Target, a PemK family transcriptional regulator: MAARVNHGEIWLYRFKAPDKRRPVLVLSRQEAIPLLHTVMVAPVTSTIRDAPSQVVVGIDEGMKGPSAISLDHVQTVERSRLVQYVGALGPAKRREVCRALTIATGCV

Starting antibody Fv, numbered sequentially along each chain: VH: QVQLVQSGAEVKKPGASVKVSCKAFGYNFLIYGIHWVRQAPGQGLEWVGWIYPHDGETNYAQKFQGRVTMTRDTSISTAYMELSRLRSDDTAVYYCARTYYSPYRLAIWGQGTMVTVSS VL: DIQMTQSPSSVSASVGDRVTIACRASESVSIELNWYQQRPGKAPQLLIYAANKLHSGVPSRFSGSGSGTDFTLTINSLQPEDFATYYCQQSYNDTFTFGGGTKLEIK

The two are predicted to dock like this:
């Protein structure tokens, strides 16, 4: 059985077709993760754009190189498709994600 | 269009406090951090700290812990830095600067405020 | 706080020269490293962010490289307007410490 998925972790997400794996950040609050079939995630890409709703991550977060979490593309995916742990955000990066989400959702 | 305008020069005696203001124009004040950076005459740049205007969260360089307070008034898009128990070596130009969103960098700077601490 | 060390503290060069300035962090800052230019009596101006990305309006003779702890700023074909002081600055983990600066002087 896959290891428990936690809030603030980066996992490889397995697409249905084509069968590709891409890193995503788990956004769902910790309490909801075991209760639901799905989790909210944001994609992590190697393209770093000049956008207010992204957060730069790298080796300290488990990535092979410089990457960005894109909060403009939050989606809900099946928890069972999170297939490989990559890493986790520290406190500073978690605060940055919250600020980026506030921007991305128009709450400011 | 986007700019930061700081309050004017200050002359203070040792032991006093100073409060410098930084008024923001031309952008959403809430979503970009404001940094304070100082430069003593003939010296390099020294990061003092930042404030995030949306929630008022701050982070100060360890050197200034206990002497600096950063605040903001979101109704007038203005950030403040107050430095207490002034010493002669606090004489410097104090800049405010706006960080951009990630990747963070200080692209917009105020004009600077000279603070002179002398007997 | 993460400490930033610049070298050299000053350099003399001629118009047309290539100049390289080094910056070392006391711990990894990934790519979150910026470079600034400051002319006498002026506020600093951003040159490079995220280690190697040119800020808007900055001439292409400026370039940055590095990741982790070791970074460089390179100025190719030095121009008269490039004589200034240069600072590196890390933007990692909520702190934003500067290097000590490198003064670039005309020979």
């Amino acid at each position: 059985m896959a290891a428990r998925v936690n809030h603030g972790e980066i996992w490889l997400y397995r697409f249905k077709a084509p069968d590709k794996r891409r890193p995503v950040l788990v956004l769902s609050r910790q309490e909801a993760i075991p209760l639901l079939h799905t989790v909210m995630v944001a994609p992590v890409t190697s393209t770093i754009r000049d956008a207010p709703s992204q957060v730069v991550v790298g080796i300290d977060e488990g990535m092979k190189g410089p990457s960005a979490i894109s909060l403009d593309h939050v989606q809900t995916v099946e928890r069972s498709r999170l297939v490989q742990y990559v890493g986790a955000l520290g406190p500073a990066k978690r605060r940055e994600v919250c600020r980026a989400l506030t921007i991305a959702t128009g709450c400011v | 269009q986007v700019q930061l305008v700081q309050s004017g020069a200050e002359v203070k005696k040792p032991g006093a406090s100073v409060k410098v203001s930084c008024k923001a124009f031309g952008y959403n004040f809430l979503i970009y951090g404001i940094h304070w950076v100082r430069q003593a005459p003939g010296q390099g740049l020294e990061w003092v700290g930042w404030i995030y205007p949306h929630d008022g969260e701050t982070n100060y360089a360890q050197k200034f812990q206990g002497r600096v307070t950063m605040t903001r008034d979101t109704s007038i898009s203005t950030a403040y830095m107050e430095l207490s128990r002034l010493r002669s070596d606090d004489t410097a130009v104090y800049y405010c600067a706006r960080t951009y969103y990630s990747p963070y960098r200080l692209a917009i700077w105020g004009q600077g405020t000279m603070v002179t601490v002398s007997s | 706080d993460i400490q930033m060390t610049q070298s050299p503290s000053s350099v003399s060069a001629s118009v047309g020269d290539r100049v390289t300035i080094a910056c070392r962090a006391s711990e990894s800052v990934s790519i979150e490293l910026n470079w600034y230019q400051q002319r006498p009596g002026k506020a600093p101006q951003l040159l490079i962010y995220a280690a190697n990305k040119l800020h808007s309006g900055v001439p292409s003779r400026f370039s940055g490289s590095g990741s982790g702890t070791d970074f460089t700023l390179t100025i190719n074909s030095l121009q008269p307007e490039d004589f200034a002081t240069y600072y590196c600055q890390q933007s990692y983990n909520d702190t934003f410490t500067f290097g000590g600066g490198t003064k670039l002087e005309i020979k």

All structures and binding outcomes here are computed predictions, not measurements.

## Variant 1

VL p.Glu32Phe replaces a CDR-L1 glutamate that forms a salt bridge with target Lys93. The variant is predicted to lose affinity relative to the starting design and is dropped. The phenylalanine cannot be placed reliably, but loss of the charge pair is a likely cause.

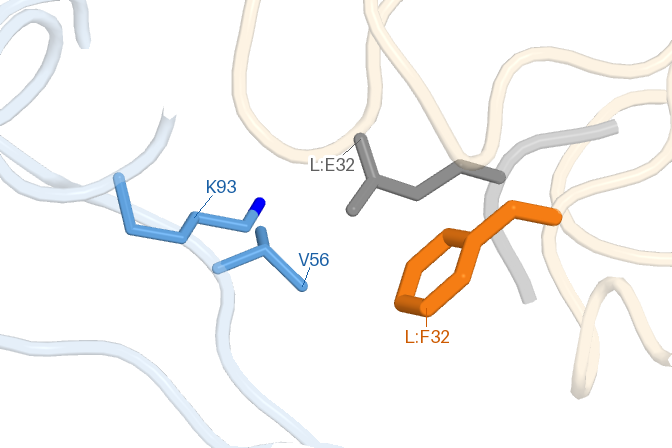
VL p.Glu32Phe is shown with the old side chain gray, the new one orange, and target Val56 and Lys93 blue. In every panel, a dashed line is a polar contact in that particular model; the text counts only contacts that most of the models share.

## Variant 2

VH p.Ser102Asp alters a CDR-H3 serine that rests against target Val55 and makes backbone-mediated hydrogen bonds with Gln54 and Val56. Predicted affinity falls, and serine stays. The new geometry is uncertain; a larger, charged group may fit poorly so near the target backbone.

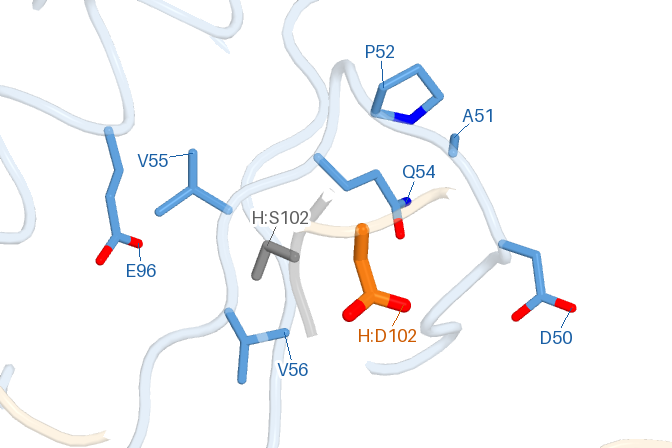
VH p.Ser102Asp is shown with target Gln54, Val55 and Val56.

## Variant 3

VH p.Glu57Asp shortens a CDR-H2 side chain that pairs with target Arg95 and Arg99. This binder roughly matches the best design so far in modelled binding and is not adopted. Aspartate keeps only the Arg99 salt bridge, suggesting that the second bridge adds little.

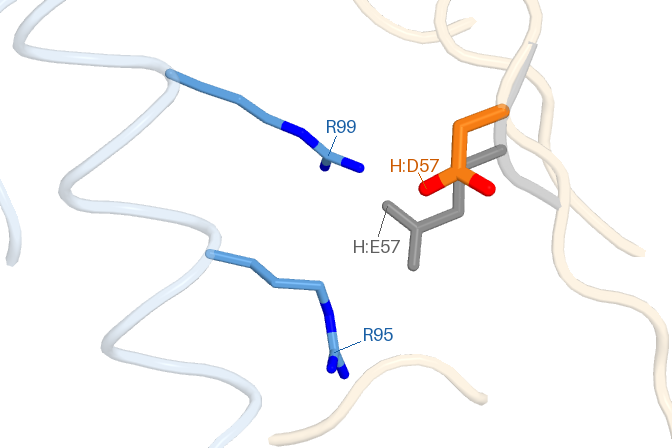
VH p.Glu57Asp appears beside target Arg95 and Arg99.

## Variant 4

VL p.Ser30Tyr enlarges a CDR-L1 residue that grazes target Gly58. Its predicted binding underperforms the best design so far, so serine remains. No dependable arrangement emerges, and there may be too little room for a ring.

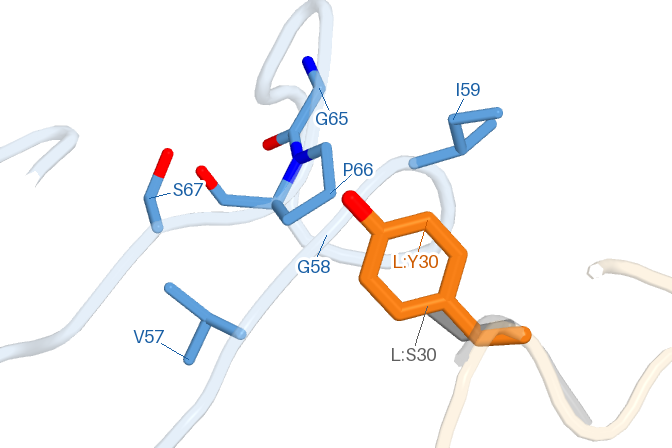
VL p.Ser30Tyr is shown with target Gly58, Ile59 and Pro66.

## Variant 5

VL p.Ile31Val trims a CDR-L1 side chain lying against target Val56 and Pro66. The variant is expected to lose affinity and is set aside. Valine's position is unresolved, but with one carbon fewer it probably covers this nonpolar patch less well.

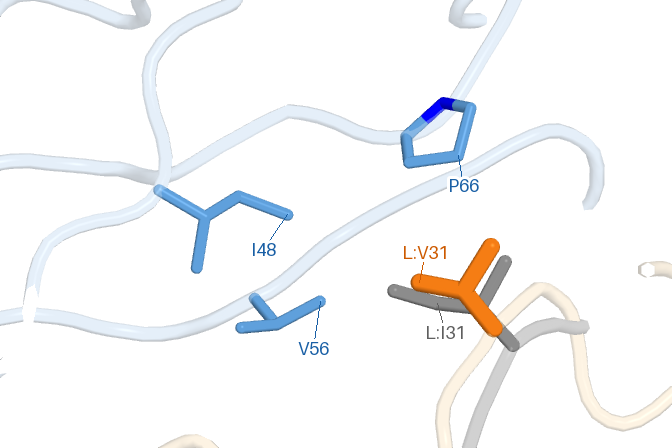
VL p.Ile31Val appears with target Ile48, Val56 and Pro66.

## Variant 6

VH p.Tyr104Lys replaces a CDR-H3 tyrosine that lies against target Glu96 and hydrogen-bonds to it. Predicted affinity rises, and the substitution is carried forward.

Lysine keeps the packing and forms a salt bridge with Glu96, which presumably outweighs repulsion from nearby target Lys93. Elsewhere, VH His54 gains a hydrogen bond to the target Cys107 backbone, while the VH Ser102 backbone loses its bond to target Gln54.

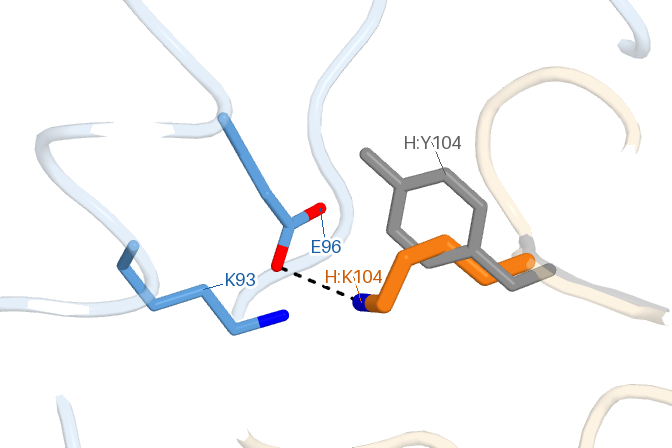
VH p.Tyr104Lys is shown with target Lys93 and Glu96.

## Variant 7

VH p.Ser102Tyr replaces the serine, which now touches target Gln54 and hydrogen-bonds to its backbone. This binder falls far below the best design so far in predicted binding and is dropped. Tyrosine has no reliable placement; taken with the aspartate result, this suggests a site suited to a small, neutral residue.

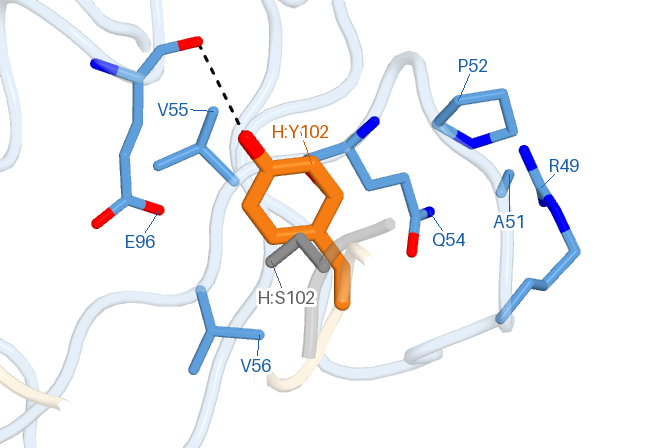
VH p.Ser102Tyr appears with target Ala51, Gln54 and Val56.

## Variant 8

VH p.Tyr100Asn changes a CDR-H3 residue with no consistent target contact. Its computed binding outperforms the best design so far, and the substitution is kept.

Asparagine only brushes target Asp50, but VH Ser102 gains hydrogen bonds to target Gln54 and the Arg49 backbone. The benefit is probably indirect, with the smaller residue letting the loop settle differently.

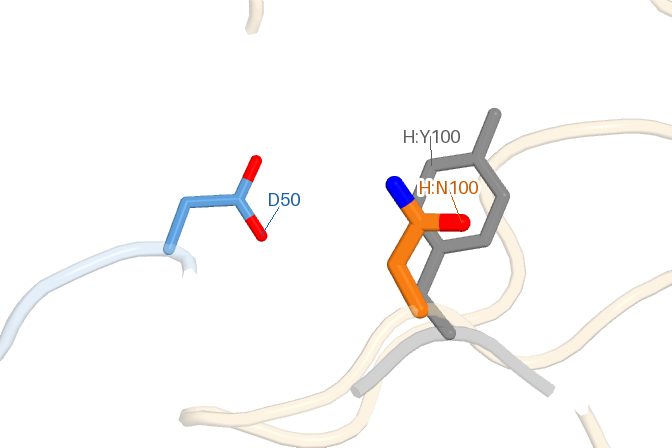
VH p.Tyr100Asn is shown near target Asp50.

## Variant 9

VH p.Tyr32Asp removes a CDR-H1 ring in marginal contact with target Pro52. The variant is predicted to gain affinity and becomes the best design so far.

Aspartate makes no persistent target contact, so the gain may come from neighbouring loops. VH Ser102 exchanges its hydrogen bond to the target Arg49 backbone for bonds to the Ala51 and Gln54 backbones, and VL Tyr49 gains one to target Asp50.

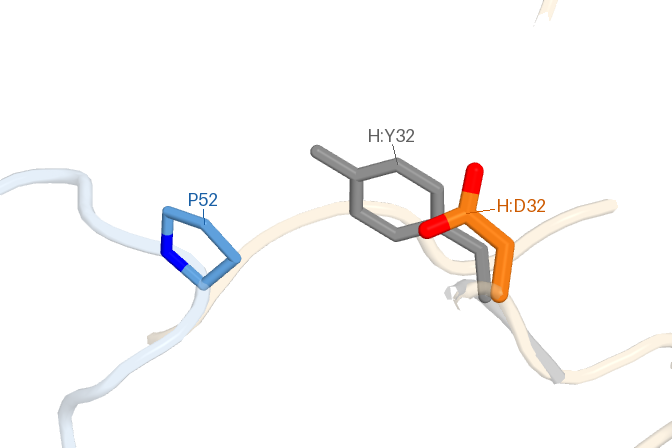
VH p.Tyr32Asp appears with target Pro52.

## Variant 10

VL p.Ile31Phe introduces a ring where isoleucine now contacts target Ile48, Val56 and Pro66. Modelled affinity goes up, and phenylalanine is retained.

It touches the same nonpolar residues, probably covering them more fully. VH Ile31 also reaches target Pro52, and new hydrogen bonds link VH Tyr101 to target Ala51 and VL Ser28 to target Asp60. VL Glu32 is no longer close to the like-charged target Glu96, although the bonds from VH Ser102 to the target Gln54 backbone and from VL Tyr49 to target Asp50 are lost.

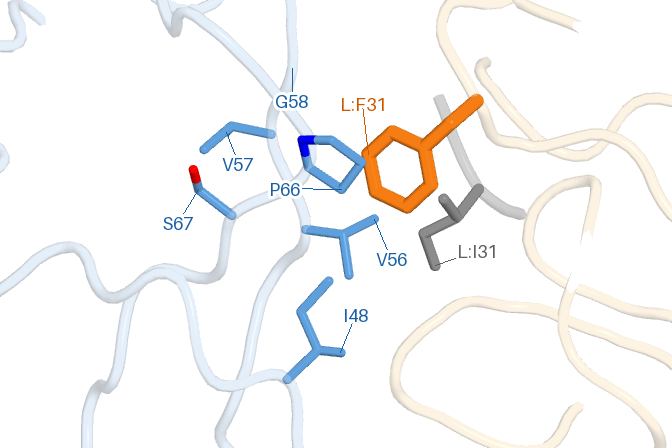
VL p.Ile31Phe is shown with target Ile48, Val56 and Pro66.

## Variant 11

VH p.Glu57Asp recurs, with the glutamate now pairing only with target Arg99. Predicted binding is about level with the best design so far, which keeps glutamate. Aspartate preserves the bridge, and VH Ser102 regains its bond to the target Arg49 backbone. Either acid appears to serve.

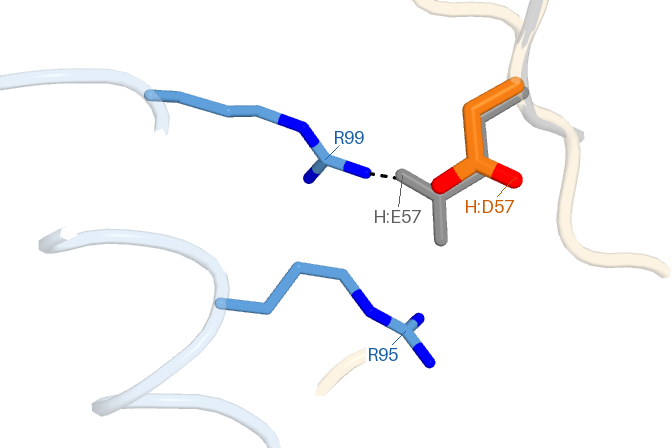
VH p.Glu57Asp is shown with target Arg95 and Arg99.

## Variant 12

VH p.Pro103Tyr replaces a CDR-H3 proline resting on target Val56. Its predicted binding surpasses the best design so far, and the substitution is carried forward.

Tyrosine spans target Ile48, Asp50 and Val56, and its backbone hydrogen-bonds to Asp50, as does that of VH Ser102. The broader surface and the backbone NH, which proline lacks, plausibly explain the gain. Meanwhile, VL Phe31 loses contact with target Ile48, and VH Tyr101 loses its bond to target Ala51.

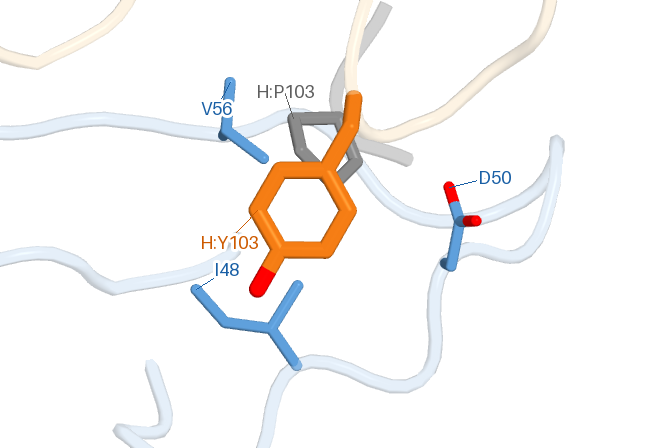
VH p.Pro103Tyr appears with target Ile48, Asp50 and Val56.

## Variant 13

VL p.Tyr92Asn removes a CDR-L3 tyrosine that lies across target Asp60, Glu61 and Lys93 and hydrogen-bonds to Glu61. The variant is expected to lose affinity and is dropped. Asparagine offers only a hydrogen bond to Asp60, apparently too little to replace the ring's contacts.

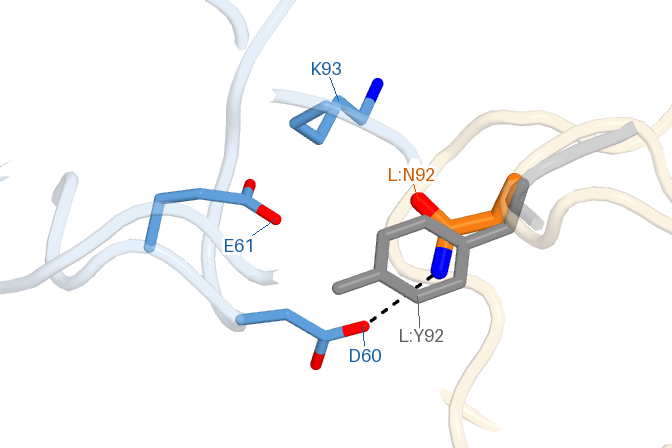
VL p.Tyr92Asn is shown with target Asp60, Glu61 and Lys93.

## Variant 14

VL p.Phe31Tyr adds a hydroxyl to the ring that covers target Val56 and Pro66. Computed affinity declines, so phenylalanine stays.

Tyrosine contacts target Ile59, Gly65 and Pro66, leaving Val56, perhaps because the hydroxyl is poorly accommodated on the nonpolar patch. VL Glu32 also leaves target Val56 and approaches the like-charged Glu96, while VH Ile31 loses target Pro52.

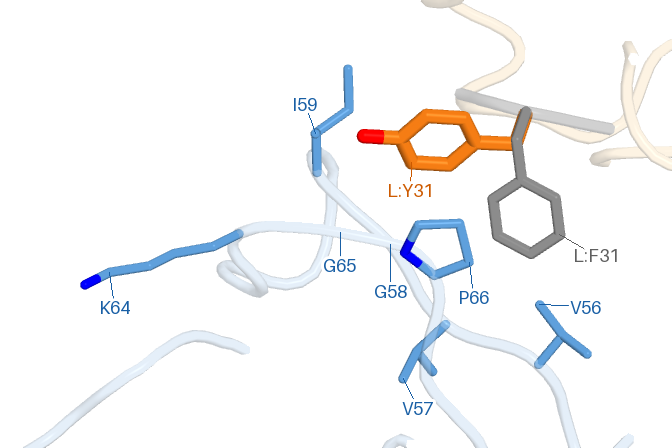
VL p.Phe31Tyr appears with target Val56, Ile59, Gly65 and Pro66.

## Variant 15

VH p.Lys104Tyr restores the starting residue where lysine pairs with target Glu96 near Lys93. This binder greatly underperforms the best design so far in predicted binding, and lysine is kept. Tyrosine's contacts are uncertain, but both directions of this exchange point to the value of the salt bridge.

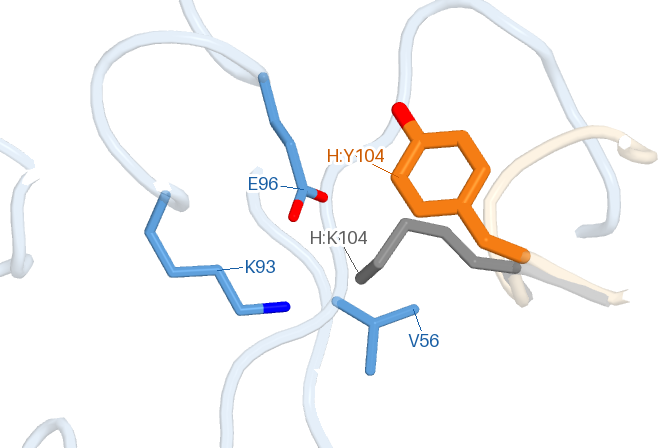
VH p.Lys104Tyr is shown with target Val56, Lys93 and Glu96.

## Variant 16

VH p.Arg105His replaces the CDR-H3 arginine that forms a salt bridge with target Asp50. Its modelled binding trails the best design so far by a wide margin, and arginine remains.

Histidine, shorter and mostly uncharged, makes no lasting target contact, and the VH Tyr103 backbone also loses its bond to target Asp50. New contacts, including a hydrogen bond from VH Asn100 to that aspartate, apparently do not compensate.

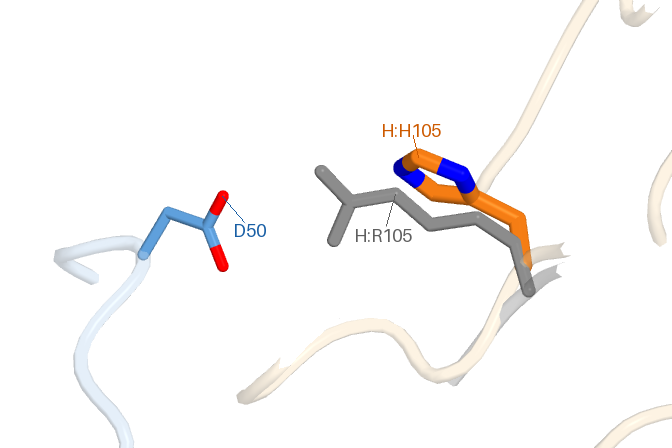
VH p.Arg105His appears with target Asp50.

## Variant 17

VL p.Asp94Lys reverses the charge of a CDR-L3 residue that touches target Ala92 and pairs with Arg95. The variant is predicted to lose much affinity and is dropped. Lysine does not engage the target consistently, probably because Arg95 repels it. VH Glu57 picks up a bridge to that arginine without offsetting the loss.

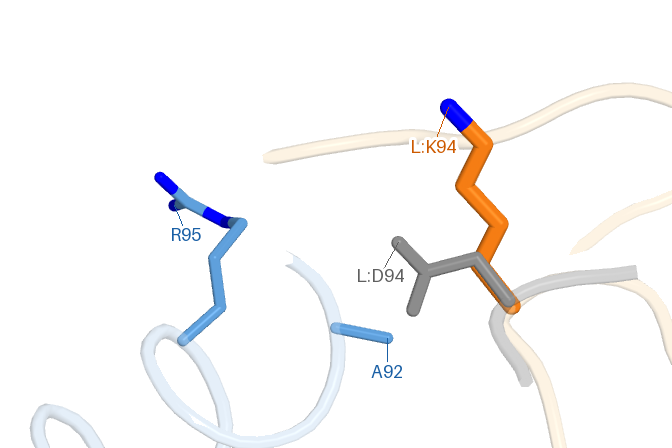
VL p.Asp94Lys is shown with target Ala92 and Arg95.

## Variant 18

VL p.Ser30Val changes a serine whose backbone now hydrogen-bonds to target Asp60. Predicted affinity drops sharply, and serine is retained.

Valine only skims Asp60, and VL Ser28 loses its bond there too. VH Ser102 loses its backbone bond with target Ala51, and VH Tyr103 leaves target Val56. As with tyrosine at this position, extra bulk may disturb how CDR-L1 sits.

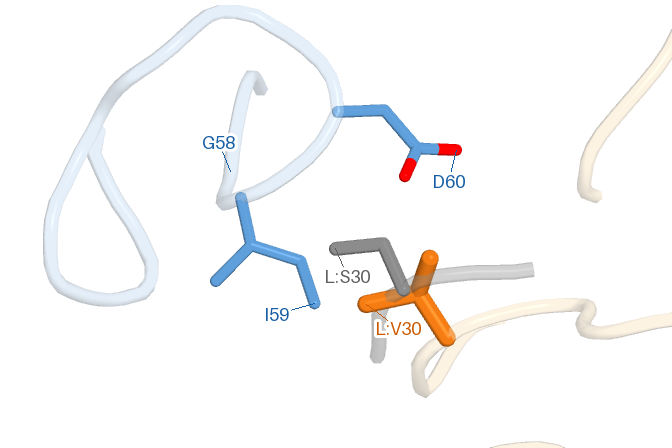
VL p.Ser30Val appears with target Gly58, Ile59 and Asp60.

## Best design and target preferences

Variant 12 is the best overall, with predicted binding far better than the start. It carries VH p.Tyr32Asp, p.Tyr100Asn, p.Pro103Tyr and p.Tyr104Lys with VL p.Ile31Phe, and its interface is modelled with confidence.

Final sequence: VH: QVQLVQSGAEVKKPGASVKVSCKAFGYNFLIDGIHWVRQAPGQGLEWVGWIYPHDGETNYAQKFQGRVTMTRDTSISTAYMELSRLRSDDTAVYYCARTNYSYKRLAIWGQGTMVTVSS VL: DIQMTQSPSSVSASVGDRVTIACRASESVSFELNWYQQRPGKAPQLLIYAANKLHSGVPSRFSGSGSGTDFTLTINSLQPEDFATYYCQQSYNDTFTFGGGTKLEIK

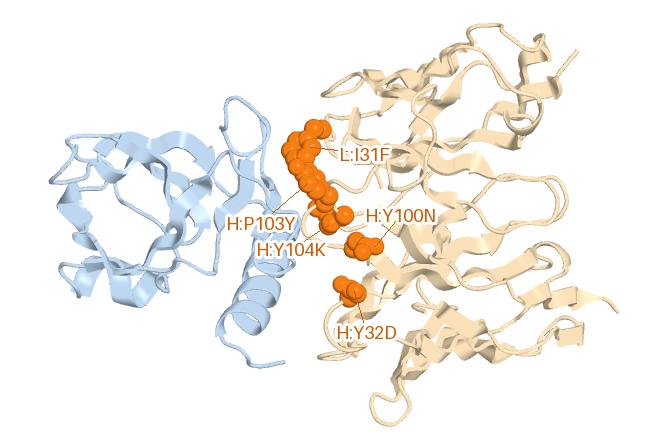
The final complex shows the target in pale blue, the binder in pale orange, and side chains differing from the start as orange spheres.

The predictions favor complementary charges: VH Lys104 and Arg105 opposite target Glu96 and Asp50, VL Glu32 and Asp94 opposite target Lys93 and Arg95, and either acid at VH 57 opposite target Arg99. They also favor aromatic packing, with VL Phe31 and VH Tyr103 sharing the target's Ile48, Val56 and Pro66 patch, and VL Tyr92 covering target Asp60, Glu61 and Lys93. Asparagine at VH 100 and aspartate at VH 32 are preferred to tyrosine, probably indirectly.

The same predictions argue against enlarging the serines at VH 102 and VL 30, removing or reversing the paired charges, shrinking VL Tyr92, and placing a smaller side chain or a hydroxyl-bearing ring at VL 31.